A helical minibinder against a single-strand binding protein

The starting design was an 83-residue helical minibinder, set against the strands and a neighbouring loop of its target, a single-strand binding protein family protein from Synergistales, possibly represented by just one domain.

Target sequence: MEDLTLKEKLGVNEVRVSGYLHFLSGESIKENRCGRYFQCSLRRDFIDINGEPRHDYLLMRTYDPQIEETLCSLEDGAPIYIEGEARSSLGSGKMYILIKSVTPLS

Starting design: SRRLRRLQERIRRRYRALVAAAGGEGTKMGRVLKRQFERVMRLFAEVPVSDSVVRDLEDRLEPVKDAEDMLLFLDIAADILRQ

Backbone model:
């Protein structure tokens, strides 16, 4: 980080995460002021600080039709690797991952 | 178990309130909520539900305050229960 300007340091927003694709039952195709997007979630299984098995369901979005097509070609529960950005929803403020790339895992 | 039955009843009450607030079962949101609520209730009847799952679902239900929250909760609950 020492080679970056303050502006470049403040511009860092990278998420790299894997898990299982989880399709949502509501309207997955939505629209806001930024355009049409596809929404789903990523299930992550982990052991919490107390030693208990837990699940996270991380909301994800894409405005890119190619990424949407890749996701929709997969089955619910498919293992995937995601690169993207941490963002918050307009209106609700809920956190989501803006997907930049999806890599199916086997 | 008594705790599991109380959780199911809390889910049902919250579902009913939020469907009504969303304009009833005849709306698009109401139909999706009903479908997912019925799915979750069927899963509760079909699979053994551990105390840890009951606690997890109780925690996830607590902050649900509108129809979109409820739909997300039901989707997650269905996924957890079929594990």
């Amino acid at each position: 980080m020492e080679d970056l300007t303050l502006k470049e340091k403040l511009g860092v927003n990278e998420v790299r995460v894997s898990g299982y694709l989880h399709f949502l039952s509501g309207e997955s195709i939505k629209e806001n002021r930024c355009g049409r997007y596809f929404q789903c979630s990523l299930r992550r299984d982990f052991i919490d600080i107390n030693g208990e098995p837990r699940h996270d369901y991380l909301l994800m979005r894409t405005y890119d039709p190619q990424i949407e097509e890749t996701l929709c070609s997969l089955e619910d529960g498919a293992p995937i690797y995601i690169e993207g950005e941490a963002r918050s929803s307009l209106g609700s403020g809920k956190m989501y991952i803006l997907i930049k790339s999806v890599t199916p895992l086997s | 178990s008594r705790r599991l039955r109380r959780l199911q009843e809390r889910i049902r009450r919250r579902y009913r309130a939020l469907v009504a607030a969303a304009g009833g079962e005849g709306t698009k949101m109401g139909r999706v909520l009903k479908r997912q609520f019925e799915r979750v209730m069927r899963l509760f009847a079909e699979v053994p539900v551990s105390d840890s799952v009951v606690r997890d679902l109780e925690d996830r239900l607590e902050p649900v305050k509108d129809a979109e929250d409820m739909l997300l909760f039901l989707d997650i609950a269905a996924d957890i229960l079929r594990q």

All the structures and outcomes here were predicted rather than measured, and real binding may differ.

The binder's fourth helix supplied most of the interface. Its L72 lay against target L59, while its I76, D79 and I80 gathered around target Y57. Binder D75 hydrogen-bonded to target S25 in the loop, and binder D69 paired with target K94. The second helix flanked that loop, and R60 on the third reached the backbone of target H55. This design was our first incumbent.

1. The variant with L71K, D75H and Q83N showed a large predicted loss in affinity. Binder D75 had bonded to both the side chain and backbone of target S25, binder L71 had grazed the same loop, and the binder's terminal Q83 had bonded to target R43. The variant could not be placed reliably, and we cannot single out a culprit.

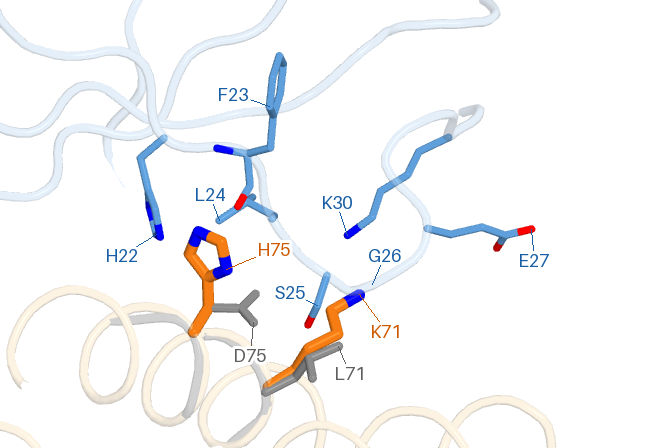
D75H and L71K overlaid on the earlier pose near target L24, S25 and G26, with old side chains gray, new ones orange and target residues blue. Throughout, dashed lines are the polar contacts of just the one model drawn; the discussion ignores those that don't recur across predictions.

2. R35E with Q83E, compared with the incumbent, was predicted to preserve affinity. Binder E83 formed a salt bridge with target R43, while binder position 35 lost its bond to the backbone of target S25. Binder R39 picked up a bond to that serine, but binder R82 lost its pairing with target D76. Gains and losses may have cancelled, and the incumbent stayed.

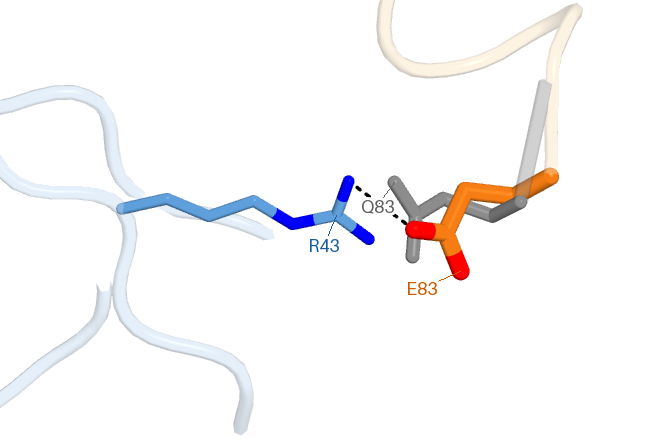
Q83E beside target R43.

3. Computed against the incumbent, I76L came out strongly negative for binding. The isoleucine had rested on target Y57, and with leucine no dependable binding arrangement emerged. These side chains are equal in size but branch at different carbons, so shape probably mattered here.

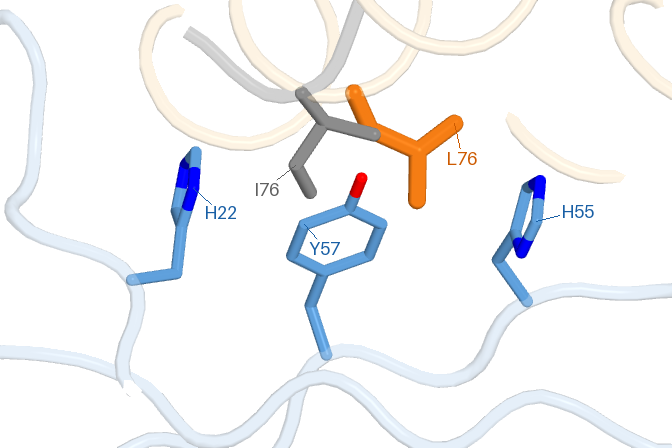
I76L near target H22, H55 and Y57.

4. Think of V32Y, D56T and D79L together as a large predicted downgrade to binding. Binder V32 and D56 had only skimmed the target, but binder D79 had a salt bridge to target R43 and a hydrogen bond to target Y57. A leucine side chain can make neither, although with three substitutions and an uncertain placement that explanation remained tentative.

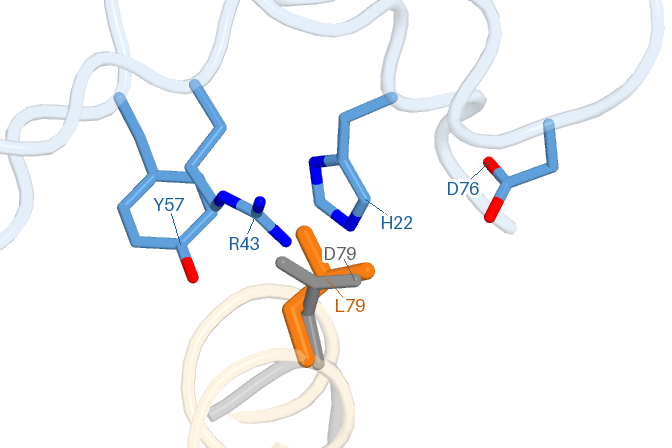
D79L overlaid on the earlier pose, near target H22, R43 and Y57.

5. Judged against the incumbent, the design with K28E, R35M and D75G had a looser predicted hold. Its position on the target was unresolved. K28E put a negative charge where lysine had paired with target E27, and the other substitutions removed side chains that had bonded to target S25. Any of these could have weakened the grip on the loop.

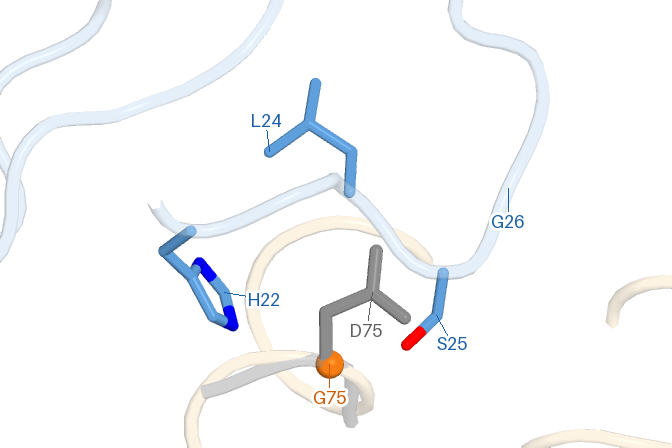
D75G near target L24, S25 and G26.

6. The variant with R60K and I76L showed a predicted loss in affinity. Both original residues had leaned on target Y57, with the arginine also bonding to the backbone of target H55. No trustworthy complex emerged. Since I76L had been damaging alone, we learned little about the lysine.

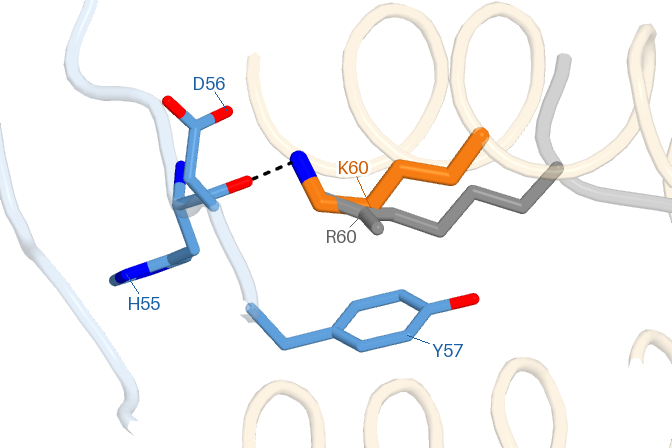
R60K near target H55 and Y57.

7. R60E, L72V and D79N, compared with the incumbent, were predicted to reduce affinity sharply. They reversed a charge beside target H55, shortened the side chain touching target L59, and neutralized the partner of target R43. Each was a plausible cost, but the modelled complex was too uncertain to show what followed.

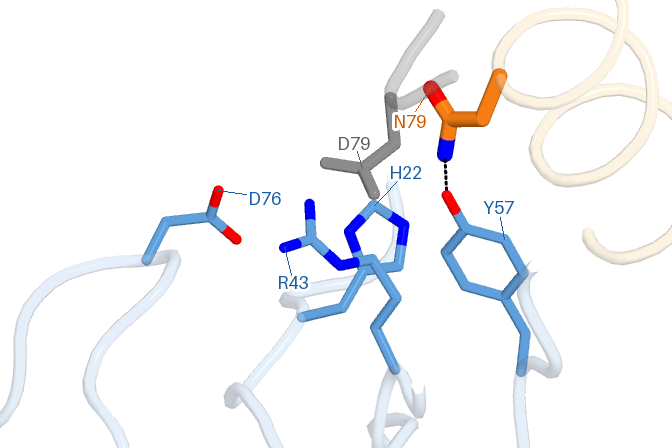
D79N near target H22, R43 and Y57.

8. Computed against the incumbent, D79S was negative for binding. Serine still touched and hydrogen-bonded to target Y57, but gave up the contact with target H22 and the salt bridge to target R43. Binder R82 also parted from target D76, and binder R60 from target Y57. Those losses apparently outweighed new hydrogen bonds elsewhere and the removal of a like charge near target D76.

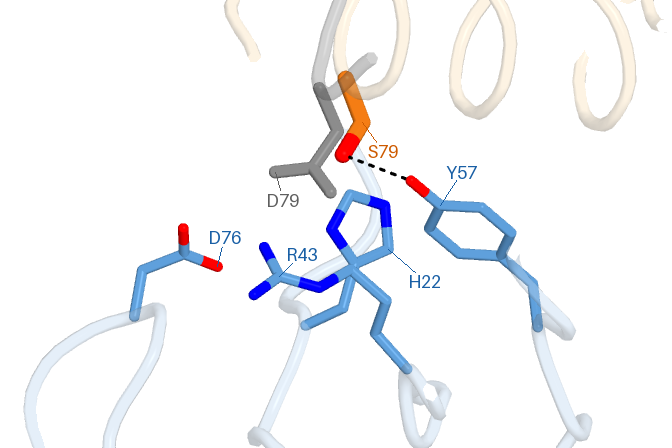
D79S among target H22, R43, Y57 and D76.

9. Think of Q36D with I80T as a predicted downgrade to binding. Binder Q36 had lain against target S25, and binder I80 against the rings of target H55 and Y57. A smaller, polar threonine might cover those rings poorly, but this design had no reliable placement and neither substitution was tried alone.

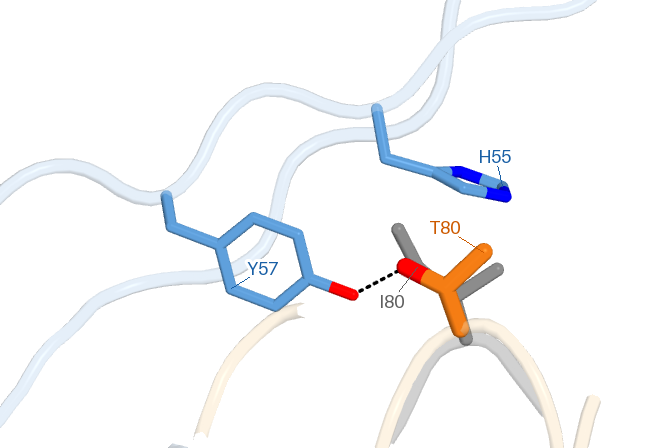
I80T beside target H55 and Y57.

10. Judged against the incumbent, the design with R35Q, D75L and Q83D had a far looser predicted hold. Where it sat was unclear. Binder positions 35 and 83 had already tolerated glutamate, so suspicion fell, without proof, on the leucine, whose side chain could not reproduce the aspartate's hydrogen bonds to target S25.

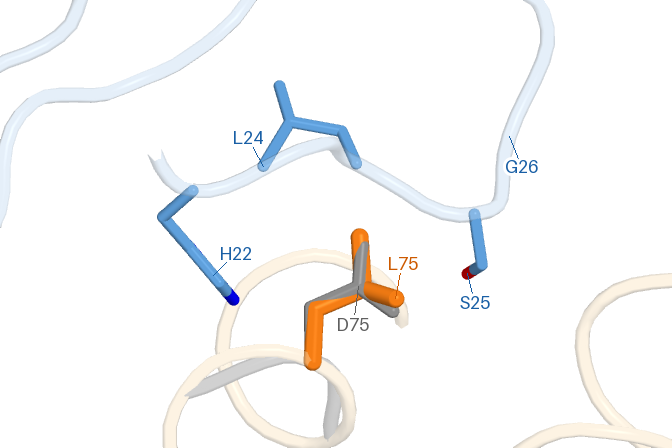
D75L overlaid on the earlier pose, near target H22, L24 and S25.

11. The variant with D56E and Q83L showed a predicted gain in affinity. On the third helix, binder D56 had scarcely reached target H55. Glutamate, one carbon longer, bonded to that histidine's side chain and backbone and lay against both it and target R54. At the binder's tail, L83 traded a hydrogen bond to target R43 for packing against target R43 and H55. Either substitution could have supplied the gain, and both were carried into the new incumbent.

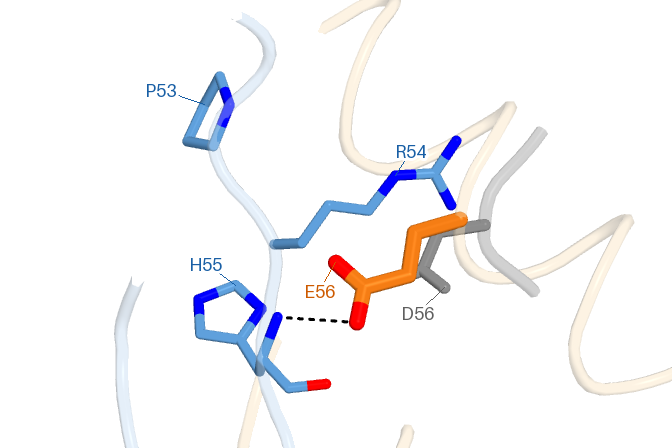
D56E beside target P53, R54 and H55.

12. R35K, compared with this incumbent, was predicted to preserve affinity. By now the arginine only brushed target S25, and lysine found no lasting partner, suggesting that the position contributed little. The substitution was not kept.

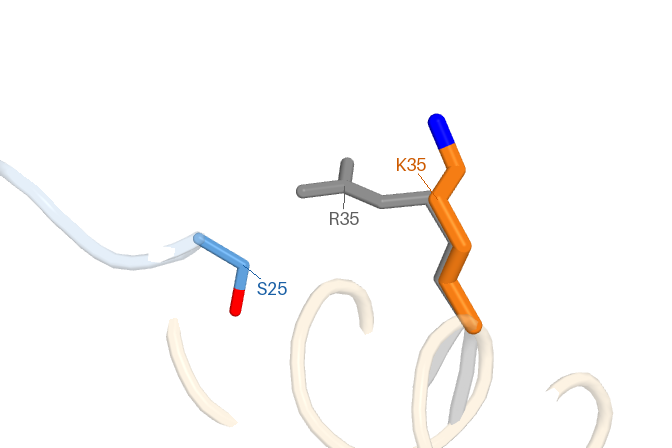
R35K near target S25.

13. Computed against the incumbent, Q36W with D69E was flat for binding. Tryptophan rested on target S25 as glutamine had, its larger surface finding no further partner. Glutamate retained the salt bridge to target K94 and added some packing, so either acid seemed adequate there. The incumbent stayed.

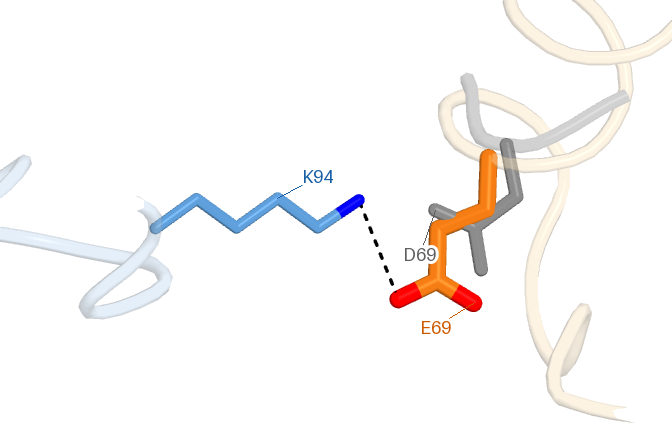
D69E beside target K94.

14. Think of V32Q, L72F and D79S together as a predicted upgrade to binding. Where binder L72 had met only target L59, phenylalanine spread across target L24, S41, Y57 and L59. Binder Q32 remained peripheral, binder S79 kept the bond to target Y57, and binder E68 gained a salt bridge to target K30. Since D79S alone had hurt the starting design, the aromatic ring was the likeliest contributor, though it was never isolated. All three substitutions passed into the new incumbent.

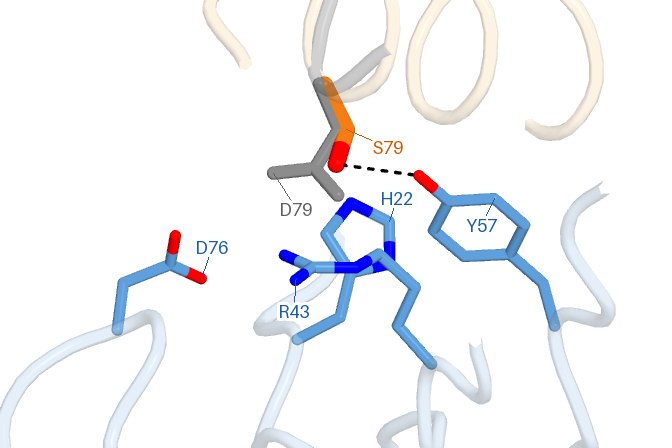
D79S with target H22, R43, Y57 and D76.

15. Judged against the incumbent, the L83A design had a looser predicted hold. Leucine had covered target R43 and H55, whereas alanine's methyl group hardly reached the arginine. A new bond from the backbone of binder S79 to target R43 did not compensate, suggesting that bulk at the binder's tail was useful.

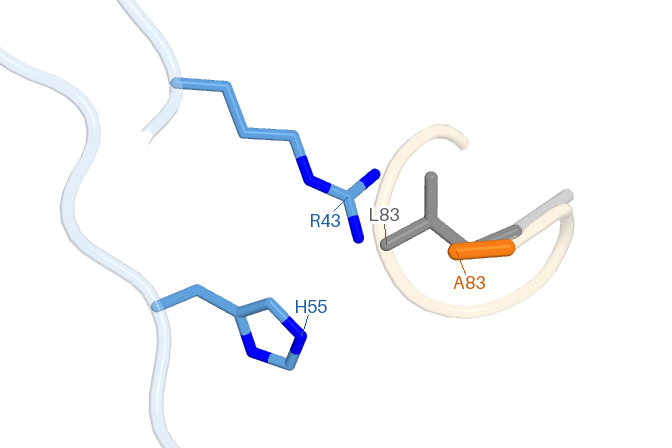
L83A beside target R43 and H55.

16. Variant E56H showed a large predicted loss in affinity. Histidine still lay against target R54 and H55 and kept the backbone hydrogen bond, but the bond to the side chain of target H55 disappeared. That bond, perhaps along with a negative charge near target R54, seemed to be what made glutamate valuable.

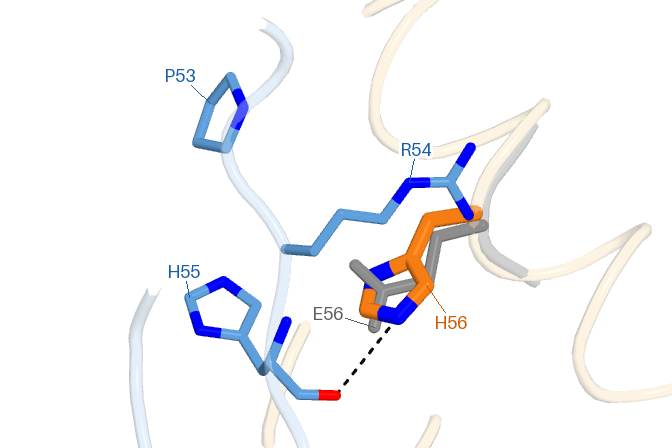
E56H beside target P53, R54 and H55.

17. D75S with I76V, compared with the incumbent, was predicted to preserve affinity. Serine maintained the hydrogen bonds to target S25 and added one to target H22, so a small polar group appeared sufficient without the charge. Valine stayed against target Y57. Like isoleucine, and unlike leucine, it branches at the beta carbon, which may explain why it was tolerated. Neither substitution was adopted.

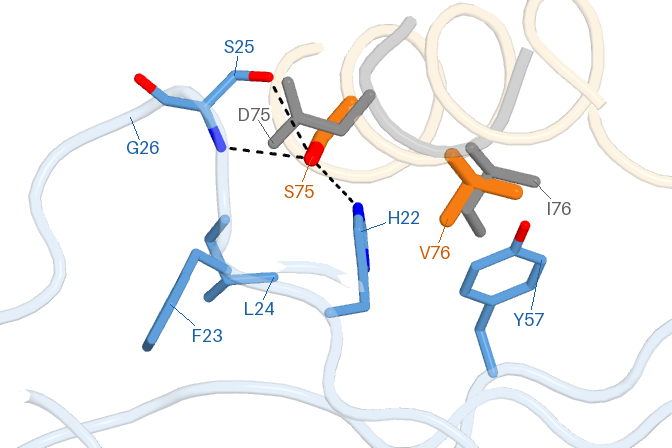
D75S and I76V near target H22, S25 and Y57.

18. Computed against the incumbent, R60H was positive for binding. Histidine bonded to the backbone of target H55 just as arginine had, so its own contacts did not explain the gain. Along the same helix, however, binder S52 gained a hydrogen bond to target E52, binder E56 formed a salt bridge with target R54, and binder D59 settled against that arginine. Perhaps removing a long, positive side chain let these acids engage the target. This design became the incumbent.

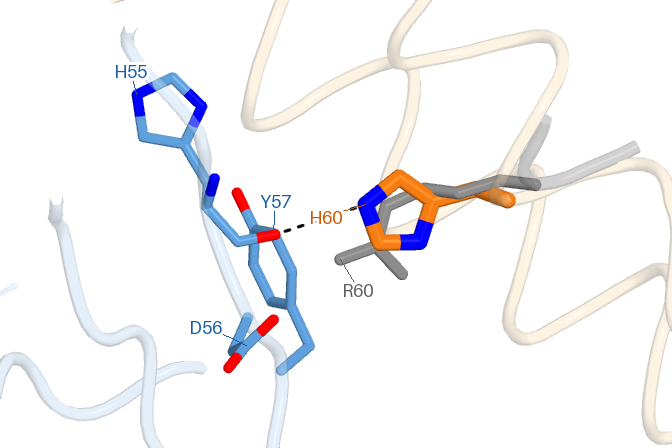
R60H near target H55 and Y57.

19. Think of R31K with Q32V as neutral for predicted binding. Binder position 31 had no persistent contact with either side chain, and position 32 merely skirted the target loop in both forms. Binder D59 lost its packing against target R54 at no evident cost, and the incumbent stayed.

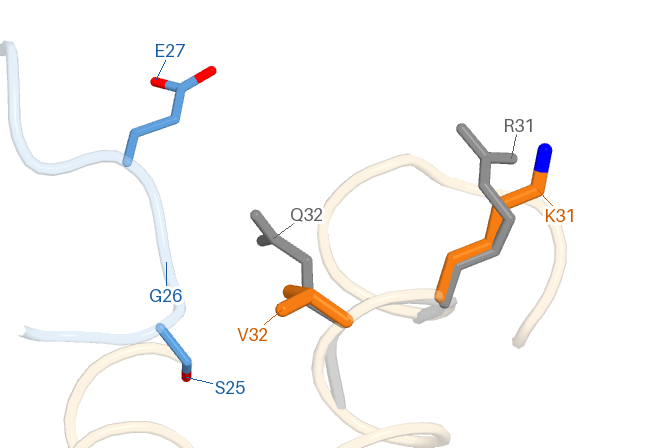
Q32V and R31K near target S25, G26 and E27.

The best overall was design 18, carrying V32Q, D56E, R60H, L72F, D79S and Q83L. It was predicted to bind far better than the start, and its interface was modelled with confidence.

Final design: SRRLRRLQERIRRRYRALVAAAGGEGTKMGRQLKRQFERVMRLFAEVPVSDSVVRELEDHLEPVKDAEDMLFFLDIAASILRL

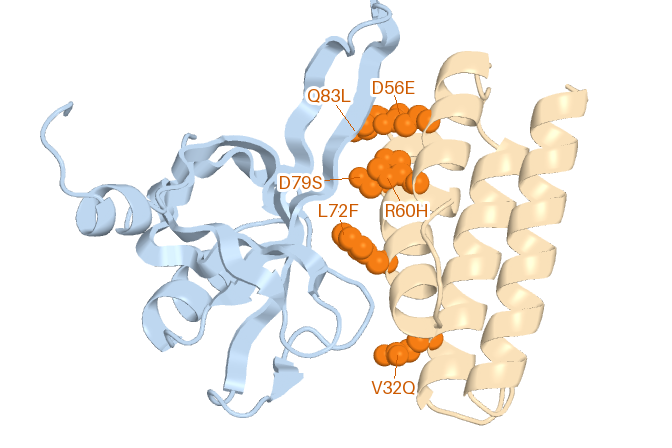
The final complex, with the target pale blue, the binder pale orange and side chains that differ from the start as orange spheres.

So what did this target want? On the binder's fourth helix, the predictions favored an aromatic ring at 72, spanning the patch around target Y57 and L59, and a beta-branched hydrophobic residue at 76. Isoleucine at binder position 80 stayed against target H55 and Y57, though its importance was less well tested. Small hydrogen-bonding side chains suited binder positions 75 and 79, facing target S25 and Y57 respectively, with serine at 79 succeeding only alongside other substitutions.

Around target R54 and H55, the predictions favored binder glutamate at 56 and histidine at 60, with leucine at 83 covering target R43 and H55. Salt bridges to target E27, K30, E52 and K94 completed the interface, while binder positions 31, 32, 35 and 36 accepted some variation.

The clearest things to avoid in the binder, on these predictions, were leucine at 76, histidine at 56 and alanine at 83. With less certainty, because the substitutions came in groups, they also disfavored bulky residues or glycine at 75, leucine or asparagine at 79, and charge reversals at 28 and 60.